The surface that the binder covers on this target, the bacterial UPF0311 protein IPL39_12700, is made of loops and the strands beside them. The loops are rich in glycine, alanine and proline, so much of their backbone is open to a partner, and several arginines lie nearby. The binder is a helical miniprotein of 72 residues.

The target sequence is MYPRLFALCCVVAGLFPAPGRAAPPLSVAPLQTEFVYEAIVTIDQPVEVGATPHGQRRYIPITGGTFEGTKIRGTILPGGADWQTSRPDGVTEVDALYSMRADDGTVIIVRNGGVITAGGAYMRTAPRFEAPAGPHAWLNEAQFVGSVSGGPRPGTVIIRVFRVL

The starting binder is SEEEEFDELYREYQELMERNARTRNSTIASKLSSLYELMLRLGFDEDDEEEMMEAARELMEEIEEEEERERR

Predicted structure:
């Protein structure tokens, strides 16, 4: 009569993390922004260039407009354009170069680069400014971000600009 | 009036674009691209304006149908 031997397997409890435990969330506070101005920019019909050595190109003439914020307001000057590149991955790159005139007569250069994705539903930019010495020089001293959307009328766009704090 | 119809179309278009700003649905993004290009040209081609407004309305309806499918 042979007794059945059950080998007792010692279960080694390793230091395995519990299933379903996520990594700690990002603990860095997000960057804050403050509103600077909103512009209503008038444009003209897009001008198609086509395939160039730098990709599929067009530009959109900037013909005027107005902008208003808590620290600055004025007009968008004609003669600029948004120079666009349509990428093969479906992203449109924007590169607008134009000027604006504050209500005190100061002329400020704007270079607004960014991306259009989600078929046009996502338009985000990082504008840079060149303001002369004077009351608007704070535009030279900060990083900015912005959004673009369709304006209140055909041939207009809304641009909102925010200072990164 | 025709001006009122256009203003309503533009308001609806802006709302549609805003709520889809983070879409990852390629069907929605493709139709949004067509709509965006159509709305960008609207008001410059007087001969085609009513036809373009109707095409824009149809695109918006197609996008809304796809949004509903995505919720299911």
């Amino acid at each position: 009569m042979y007794p059945r031997l059950f080998a007792l397997c010692c279960v080694v409890a390793g230091l395995f993390p519990a299933p379903g435990r996520a990594a700690p969330p990002l603990s860095v506070a997000p960057l804050q922004t403050e509103f600077v101005y909103e512009a209503i920019v008038t444009i003209d019909q897009p001008v198609e260039v086509g395939a160039t050595p730098h990709g599929q190109r067009r530009y959109i003439p900037i013909t005027g407009g107005t902008f208003e914020g808590t620290k600055i307001r004025g007009t968008i000057l004609p003669g600029g354009a948004d120079w666009q590149t349509s990428r093969p991955d479906g992203v449109t790159e924007v590169d607008a170069l134009y000027s604006m005139r504050a209500d005190d007569g100061t002329v400020i250069i704007v270079r607004n680069g960014g991306v259009i994705t989600a078929g046009g539903a996502y338009m985000r930019t990082a504008p840079r400014f060149e303001a002369p010495a004077g009351p608007h020089a704070w535009l030279n001293e900060a990083q900015f971000v912005g959004s673009v959307s369709g304006g209140p009328r055909p041939g207009t766009v809304i641009i909102r600009v925010f200072r990164v704090l | 009036s025709e001006e009122e119809e256009f203003d309503e179309l533009y308001r609806e278009y802006q709302e549609l674009m805003e709520r889809n700003a983070r879409t990852r649905n390629s069907t929605i993004a493709s139709k949004l691209s067509s709509l965006y290009e159509l709305m960008l040209r609207l008001g410059f081609d007087e001969d085609d304006e009513e036809e373009m407004m109707e095409a824009a309305r149809e695109l918006m309806e197609e996008i809304e149908e796809e949004e509903e499918r995505e919720r299911r």

All structures and effects described here are computed, and none has been confirmed by experiment. Each variant is made from the best design so far and compared with it. Changes always refer to the binder, and because they come in pairs, explanations are inferences.

The first variant combines A29M and Y36R in the second helix, where Ala29 rests against target Ala118 and Tyr36 against target Met123. It is a far poorer predicted binder. Met29 now meets target Arg73, while Arg36 forms a salt bridge with target Glu38 and contacts target Ile40, Thr66 and Glu68. These partners lie outside the original site, suggesting that the binder has shifted. The starting design stays.

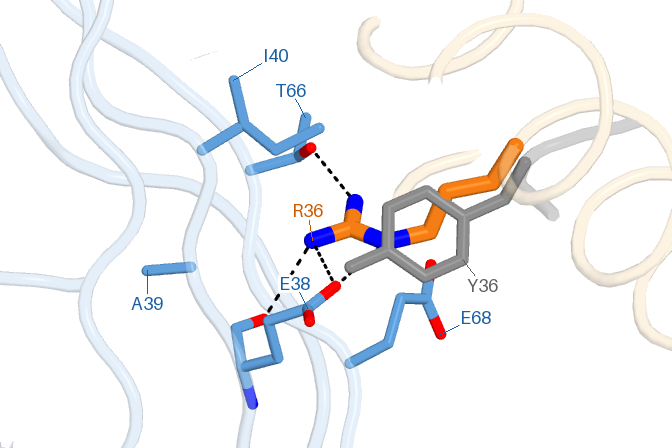
Y36R near target Glu38, Ile40, Thr66 and Glu68, with the old binder laid onto the new pose, the old side chain gray, the new one orange and target residues blue. In every panel, a dashed line is a polar contact in that particular model; the discussion ignores those that don't recur across predictions.

Next come Q14M and L32R. Gln14, in the first helix, hydrogen bonds to the backbone of target Gly150 and Gly151, and Leu32, in the second, lies over target Gly119. The modelled interaction gets much weaker, and the binder cannot be placed reliably. Methionine lacks glutamine's amide, and arginine brings a long charged chain to a close nonpolar contact, so either could be responsible.

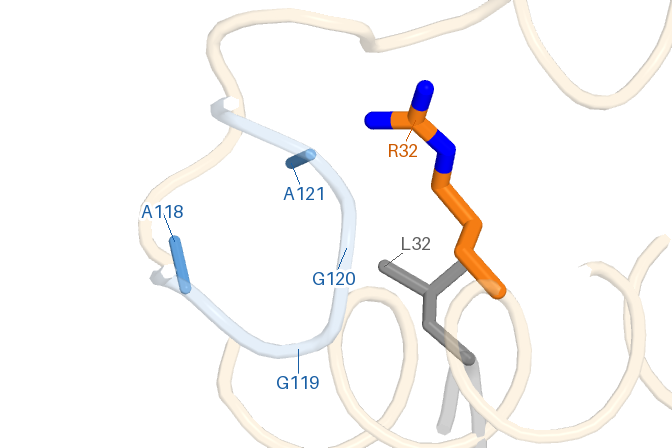
L32R beside target Ala118, Gly119, Gly120 and Ala121.

L40K replaces a second-helix leucine touching target Pro46, and D45E lengthens a loop residue with no lasting target contact. The calculation strongly disfavors the pair. Lys40 still reaches the proline and Glu45 stays free, so the contacts explain little, though a positive charge may be unwelcome near target Arg58.

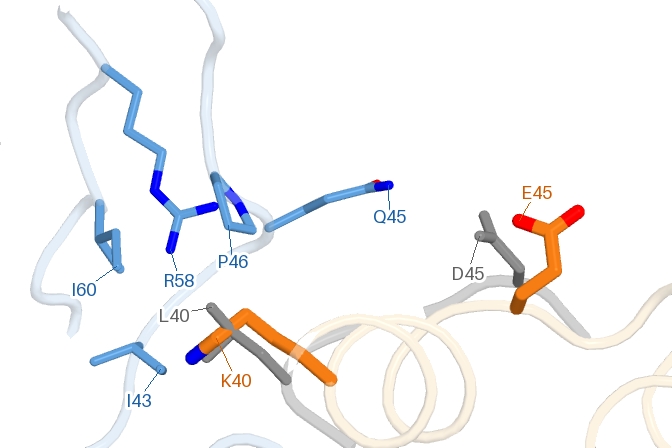
L40K and D45E with target Ile43, Gln45, Pro46, Arg58 and Ile60.

Q14H and L32H put histidines in place of the glutamine bonded to target Gly150 and Gly151 and the leucine covering target Gly119. This variant is much less likely to bind, by the model. His14 finds no consistent partner, His32 moves to target Ala121, and the binder's Arg41 ends up close to the like charge of target Arg58. The rigid rings may fit these flat loops badly.

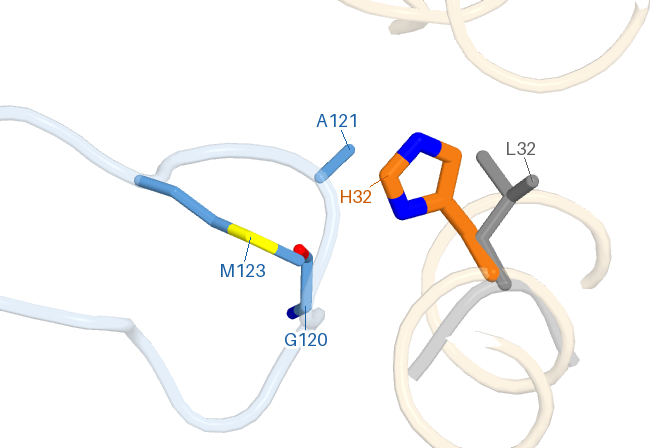
L32H with target Gly120, Ala121 and Met123, the old binder laid onto the new pose.

A21E alters a loop alanine that only grazes target Ala118, Ala121 and Tyr122, while M52D alters a third-helix methionine with no regular partner on the target. Together they are predicted to boost binding, and both are carried forward. Glu21 lies against target Ala121 and forms a salt bridge with target Arg124. Since Asp52 makes no stable contact, the new charge pair is the likelier cause.

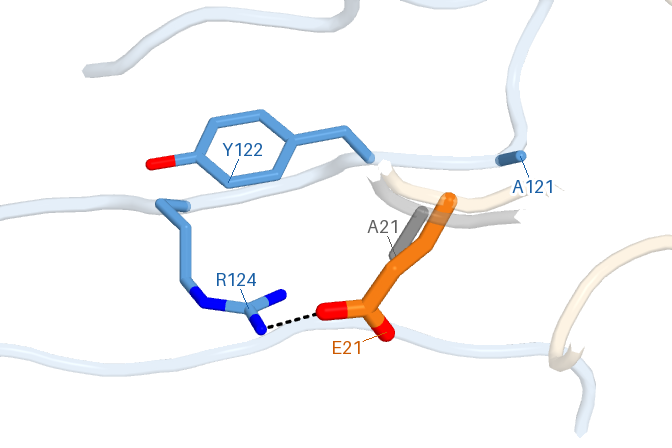
A21E with target Ala121, Tyr122 and Arg124.

L32S shrinks the leucine over target Gly119, and F44Y adds a hydroxyl to the second-helix ring that touches target Ile43, Asp44, Gln45 and Gly155. The result is a much poorer predicted binder, with no dependable placement. Serine gives up most of leucine's nonpolar surface, and the tyrosine hydroxyl may also be hard to accommodate.

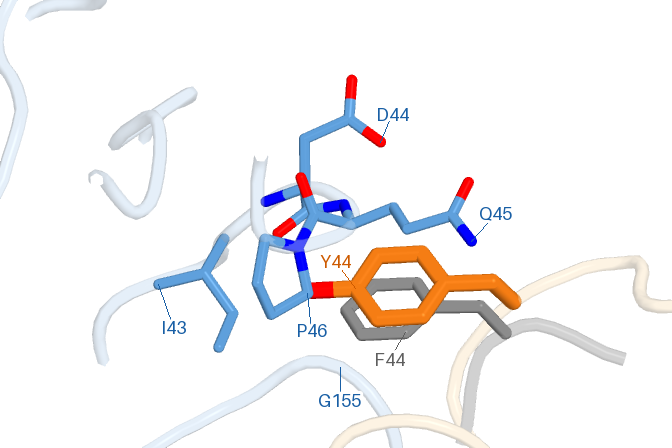
F44Y among target Ile43, Asp44, Gln45, Pro46 and Gly155.

E21D shortens the glutamate paired with target Arg124, and L32P swaps the leucine on target Gly119 for proline. Predicted binding diminishes sharply, and the model settles on no clear arrangement. Aspartate has less reach, but proline is the stronger suspect because it lacks the backbone NH that a helix needs.

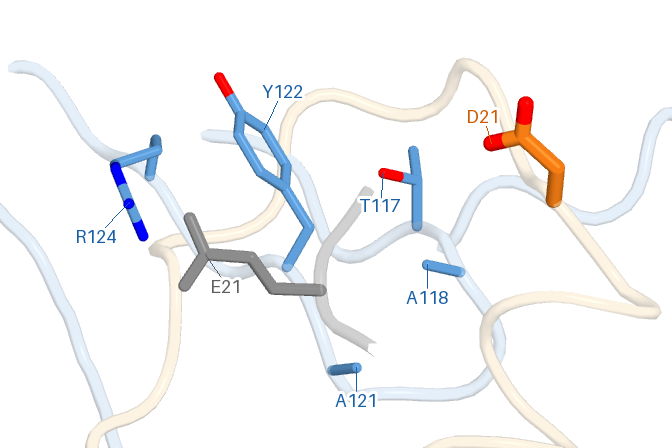
E21D near target Ala121, Tyr122 and Arg124, with the variant laid onto the earlier design's pose.

M17F enlarges a first-helix residue lying on target Gly120 and Ala121, while L32A trims the one on target Gly119. The modelled interaction becomes far weaker, and the binder's position is again uncertain. The ring may crowd the loop, but every replacement of Leu32 has accompanied a large loss, which points to that leucine without isolating it.

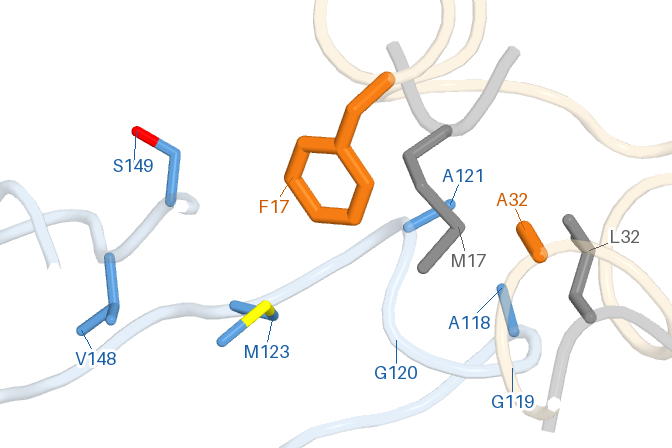
M17F and L32A around target Gly119, Gly120, Ala121 and Met123.

Q14N shortens the amide bonded to target Gly150 and Gly151, and F44I replaces the ring against target Ile43, Asp44, Gln45 and Gly155. Predicted binding is about the same, so neither is kept. Asn14 still bonds to target Gly150, and Ile44 still touches target Asp44 and Gln45, although the binder's Tyr10 loses a hydrogen bond to target Gly151. Keeping each side chain's chemical character seems to be enough here.

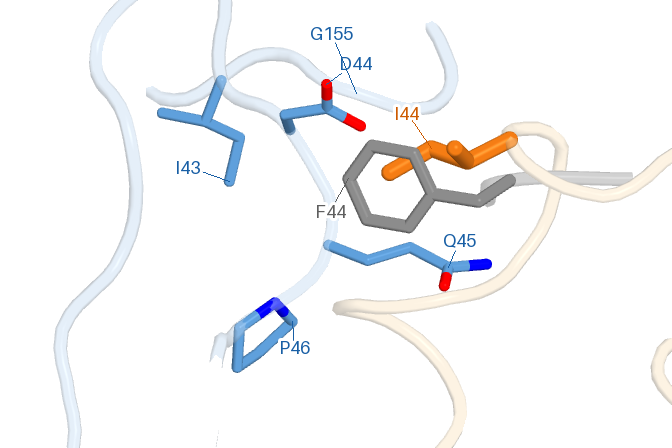
F44I with target Ile43, Asp44, Gln45, Pro46 and Gly155.

E37W changes the second-helix glutamate that forms a salt bridge with target Arg58, and E46K reverses a loop charge with no settled target contact. The calculation disfavors this variant by a wide margin. Trp37 lies against target Pro46 and Arg58 but cannot pair with the arginine's charge. Lys46 remains free, though it too makes the binder less negative.

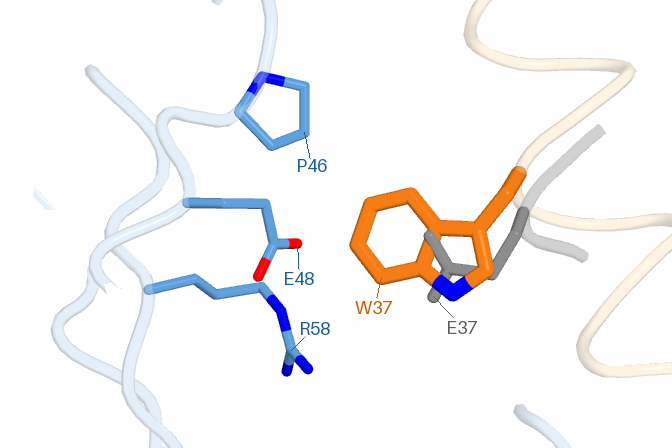
E37W with target Pro46, Glu48 and Arg58.

E21Q and E37L neutralize the glutamates paired with target Arg124 and Arg58, respectively. By the model, binding becomes far less likely. Gln21 keeps a hydrogen bond to its arginine, whereas Leu37 loses touch with the target, which suggests that position 37 accounts for more of the loss.

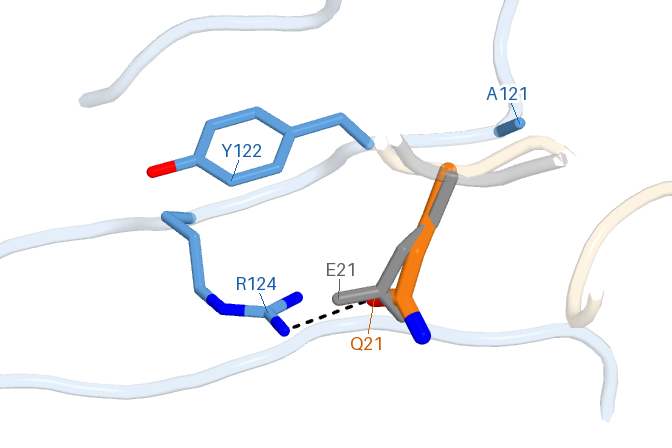
E21Q beside target Ala121, Tyr122 and Arg124.

Q14T removes the amide bonded to target Gly150 and Gly151, and L40W enlarges the leucine on target Pro46. This is a poorer predicted binder. Trp40 spreads across target Ile43, Pro46 and Ile60, but Thr14 touches target Gly150 without a hydrogen bond. The wider contact may not repay the lost bonds, or the bulky ring may itself be a burden.

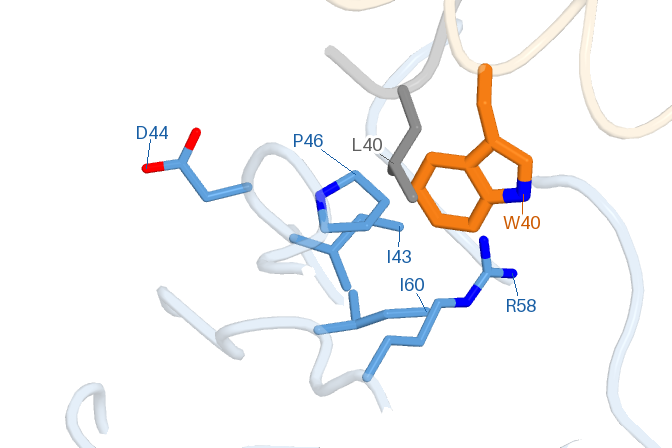
L40W with target Ile43, Pro46, Arg58 and Ile60.

Q14N again shortens the glutamine at target Gly150 and Gly151, now alongside R22G, at a loop arginine that has no steady hold on the target. The modelled interaction gets stronger, and both changes are kept. Asn14 only brushes the two glycines, while Gly22 makes a backbone hydrogen bond with target Ala121. Glycine's flexibility may let the loop approach, though the pair shares the credit.

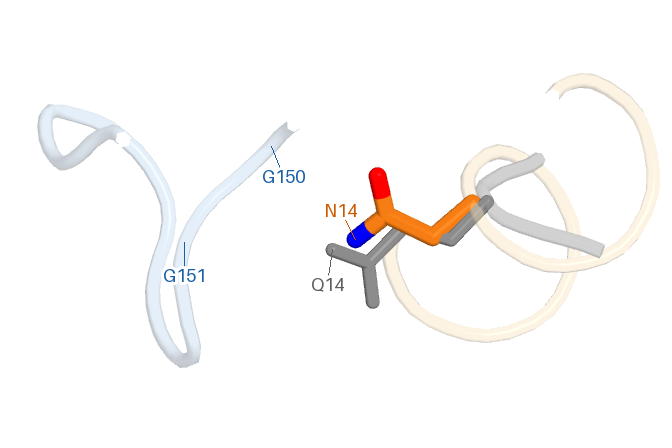
Q14N beside target Gly150 and Gly151.

A29V enlarges the alanine on target Ala118, and E37Y replaces the glutamate paired with target Arg58. The changes are predicted to diminish binding greatly. Val29 keeps the alanine's contact, and Tyr37 lies along the arginine and hydrogen bonds to it. A neutral hydrogen bond appears to be a poor substitute for this salt bridge.

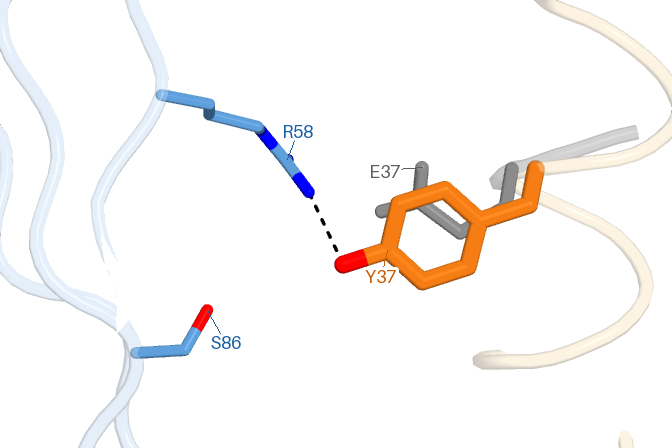
E37Y with target Arg58 and Ser86.

Y10W changes a first-helix tyrosine that bonds to the backbone of target Gly151 and Arg153 and leans on target Pro154, while A29D puts a charge where alanine meets target Ala118. The calculation heavily disfavors them. Trp10 retains the bond to target Gly151 but not to target Arg153. Asp29 still touches target Ala118, and the binder's Ser33 loses its backbone bond to target Gly119. A carboxylate probably suits this nonpolar spot poorly, though the larger ring may contribute.

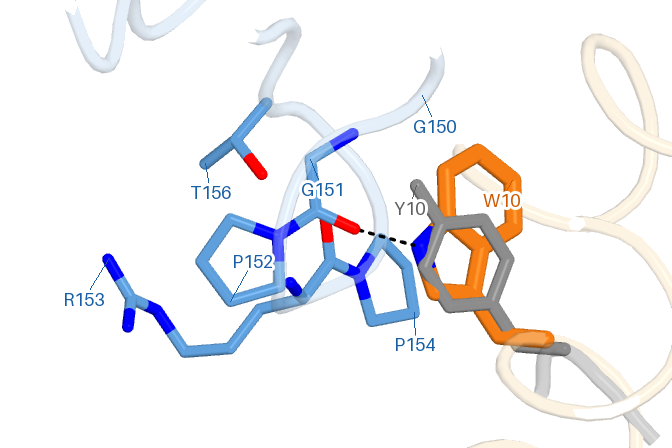
Y10W along target Gly150, Gly151, Arg153 and Pro154.

A29I gives the position facing target Ala118 a branched side chain, and D48P changes a loop aspartate with no consistent target contact. The variant is a better predicted binder and becomes the best design so far. Ile29 stays on target Ala118, and the binder gains contacts elsewhere: Asn14 bonds to target Gly151, Tyr36 reaches target Gly120 and Phe44 reaches target Pro46. Isoleucine may seat the helix better, or Pro48 may stiffen its loop without touching the target.

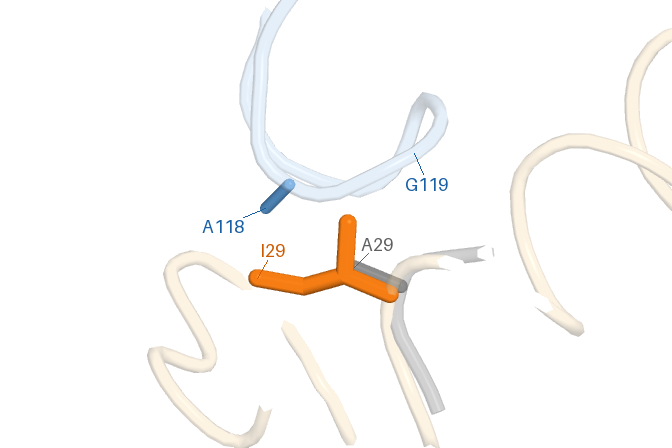
A29I beside target Ala118 and Gly119.

E12Q neutralizes a first-helix residue that has no regular target partner, and G22R restores arginine where glycine bonds to the backbone of target Ala121. The modelled interaction is essentially unchanged, and neither is adopted. That bond disappears, as does the one from Asn14 to target Gly151, so neither seems essential in this design.

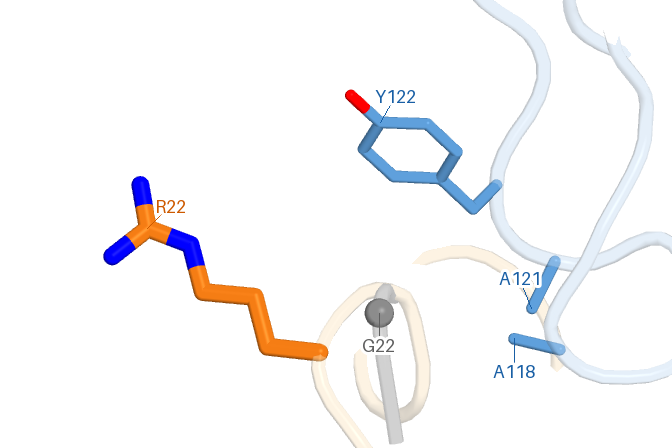
G22R near target Ala118, Ala121 and Tyr122.

N20L replaces a first-helix residue that skims target Ala121, and I29V shortens the isoleucine on target Ala118. The calculation has no real preference, so the best design so far stands. Both contacts persist much as before. Valine's acceptance here suggests that E37Y caused the earlier loss when paired with A29V.

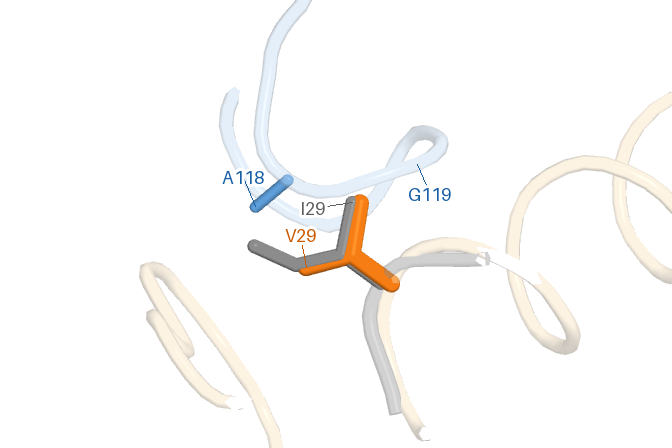
I29V beside target Ala118 and Gly119.

E21Q neutralizes the partner of target Arg124, and S33T adds a methyl group to the second-helix residue whose backbone bonds to target Gly119. The variant is about as likely to bind, by the model, and is not kept. Gln21 hydrogen bonds to the arginine and touches target Ala121. Thr33 hardly meets the glycine, and the hydrogen bonds from Asn14 and Gly22 lapse. A neutral partner seems adequate for target Arg124, further implicating E37L in the earlier loss with E21Q.

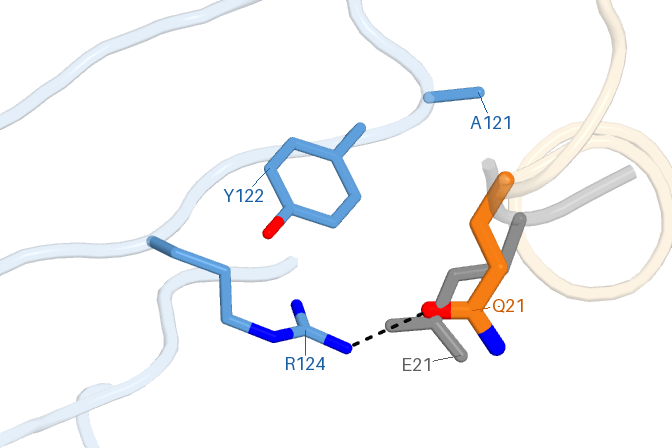
E21Q with target Ala121, Tyr122 and Arg124.

The best design overall carries Q14N, A21E, R22G, A29I, D48P and M52D. It is a far better predicted binder than the start, and its interface is modelled with confidence.

Its sequence is SEEEEFDELYREYNELMERNEGTRNSTIISKLSSLYELMLRLGFDEDPEEEDMEAARELMEEIEEEEERERR

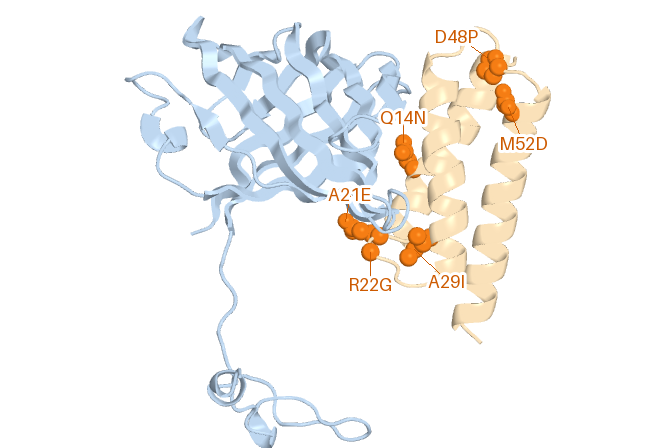
The whole final complex, with the target pale blue, the binder pale orange and the side chains that differ from the start as orange spheres.

The predictions favor a binder that lays nonpolar side chains over the target's small loop residues and offers partners to its arginines. Along target Ala118 to Met123, that means Leu32, isoleucine or valine at 29, and the retained Met17 and Tyr36. Target Arg58 appears to need the negative charge of Glu37, whereas target Arg124 accepts glutamate or glutamine at 21. The target loop from Gly150 to Pro154 suits Tyr10 and an amide at 14, which can bond to its exposed backbone. Around target Ile43 to Pro46, the favored residues are Leu40 and phenylalanine or isoleucine at 44.

Although paired changes leave individual blame uncertain, the calculations argue against replacing Leu32, removing the charge at 37, dropping the amide at 14, or placing charged side chains at the nonpolar contacts made by positions 29, 36 and 40.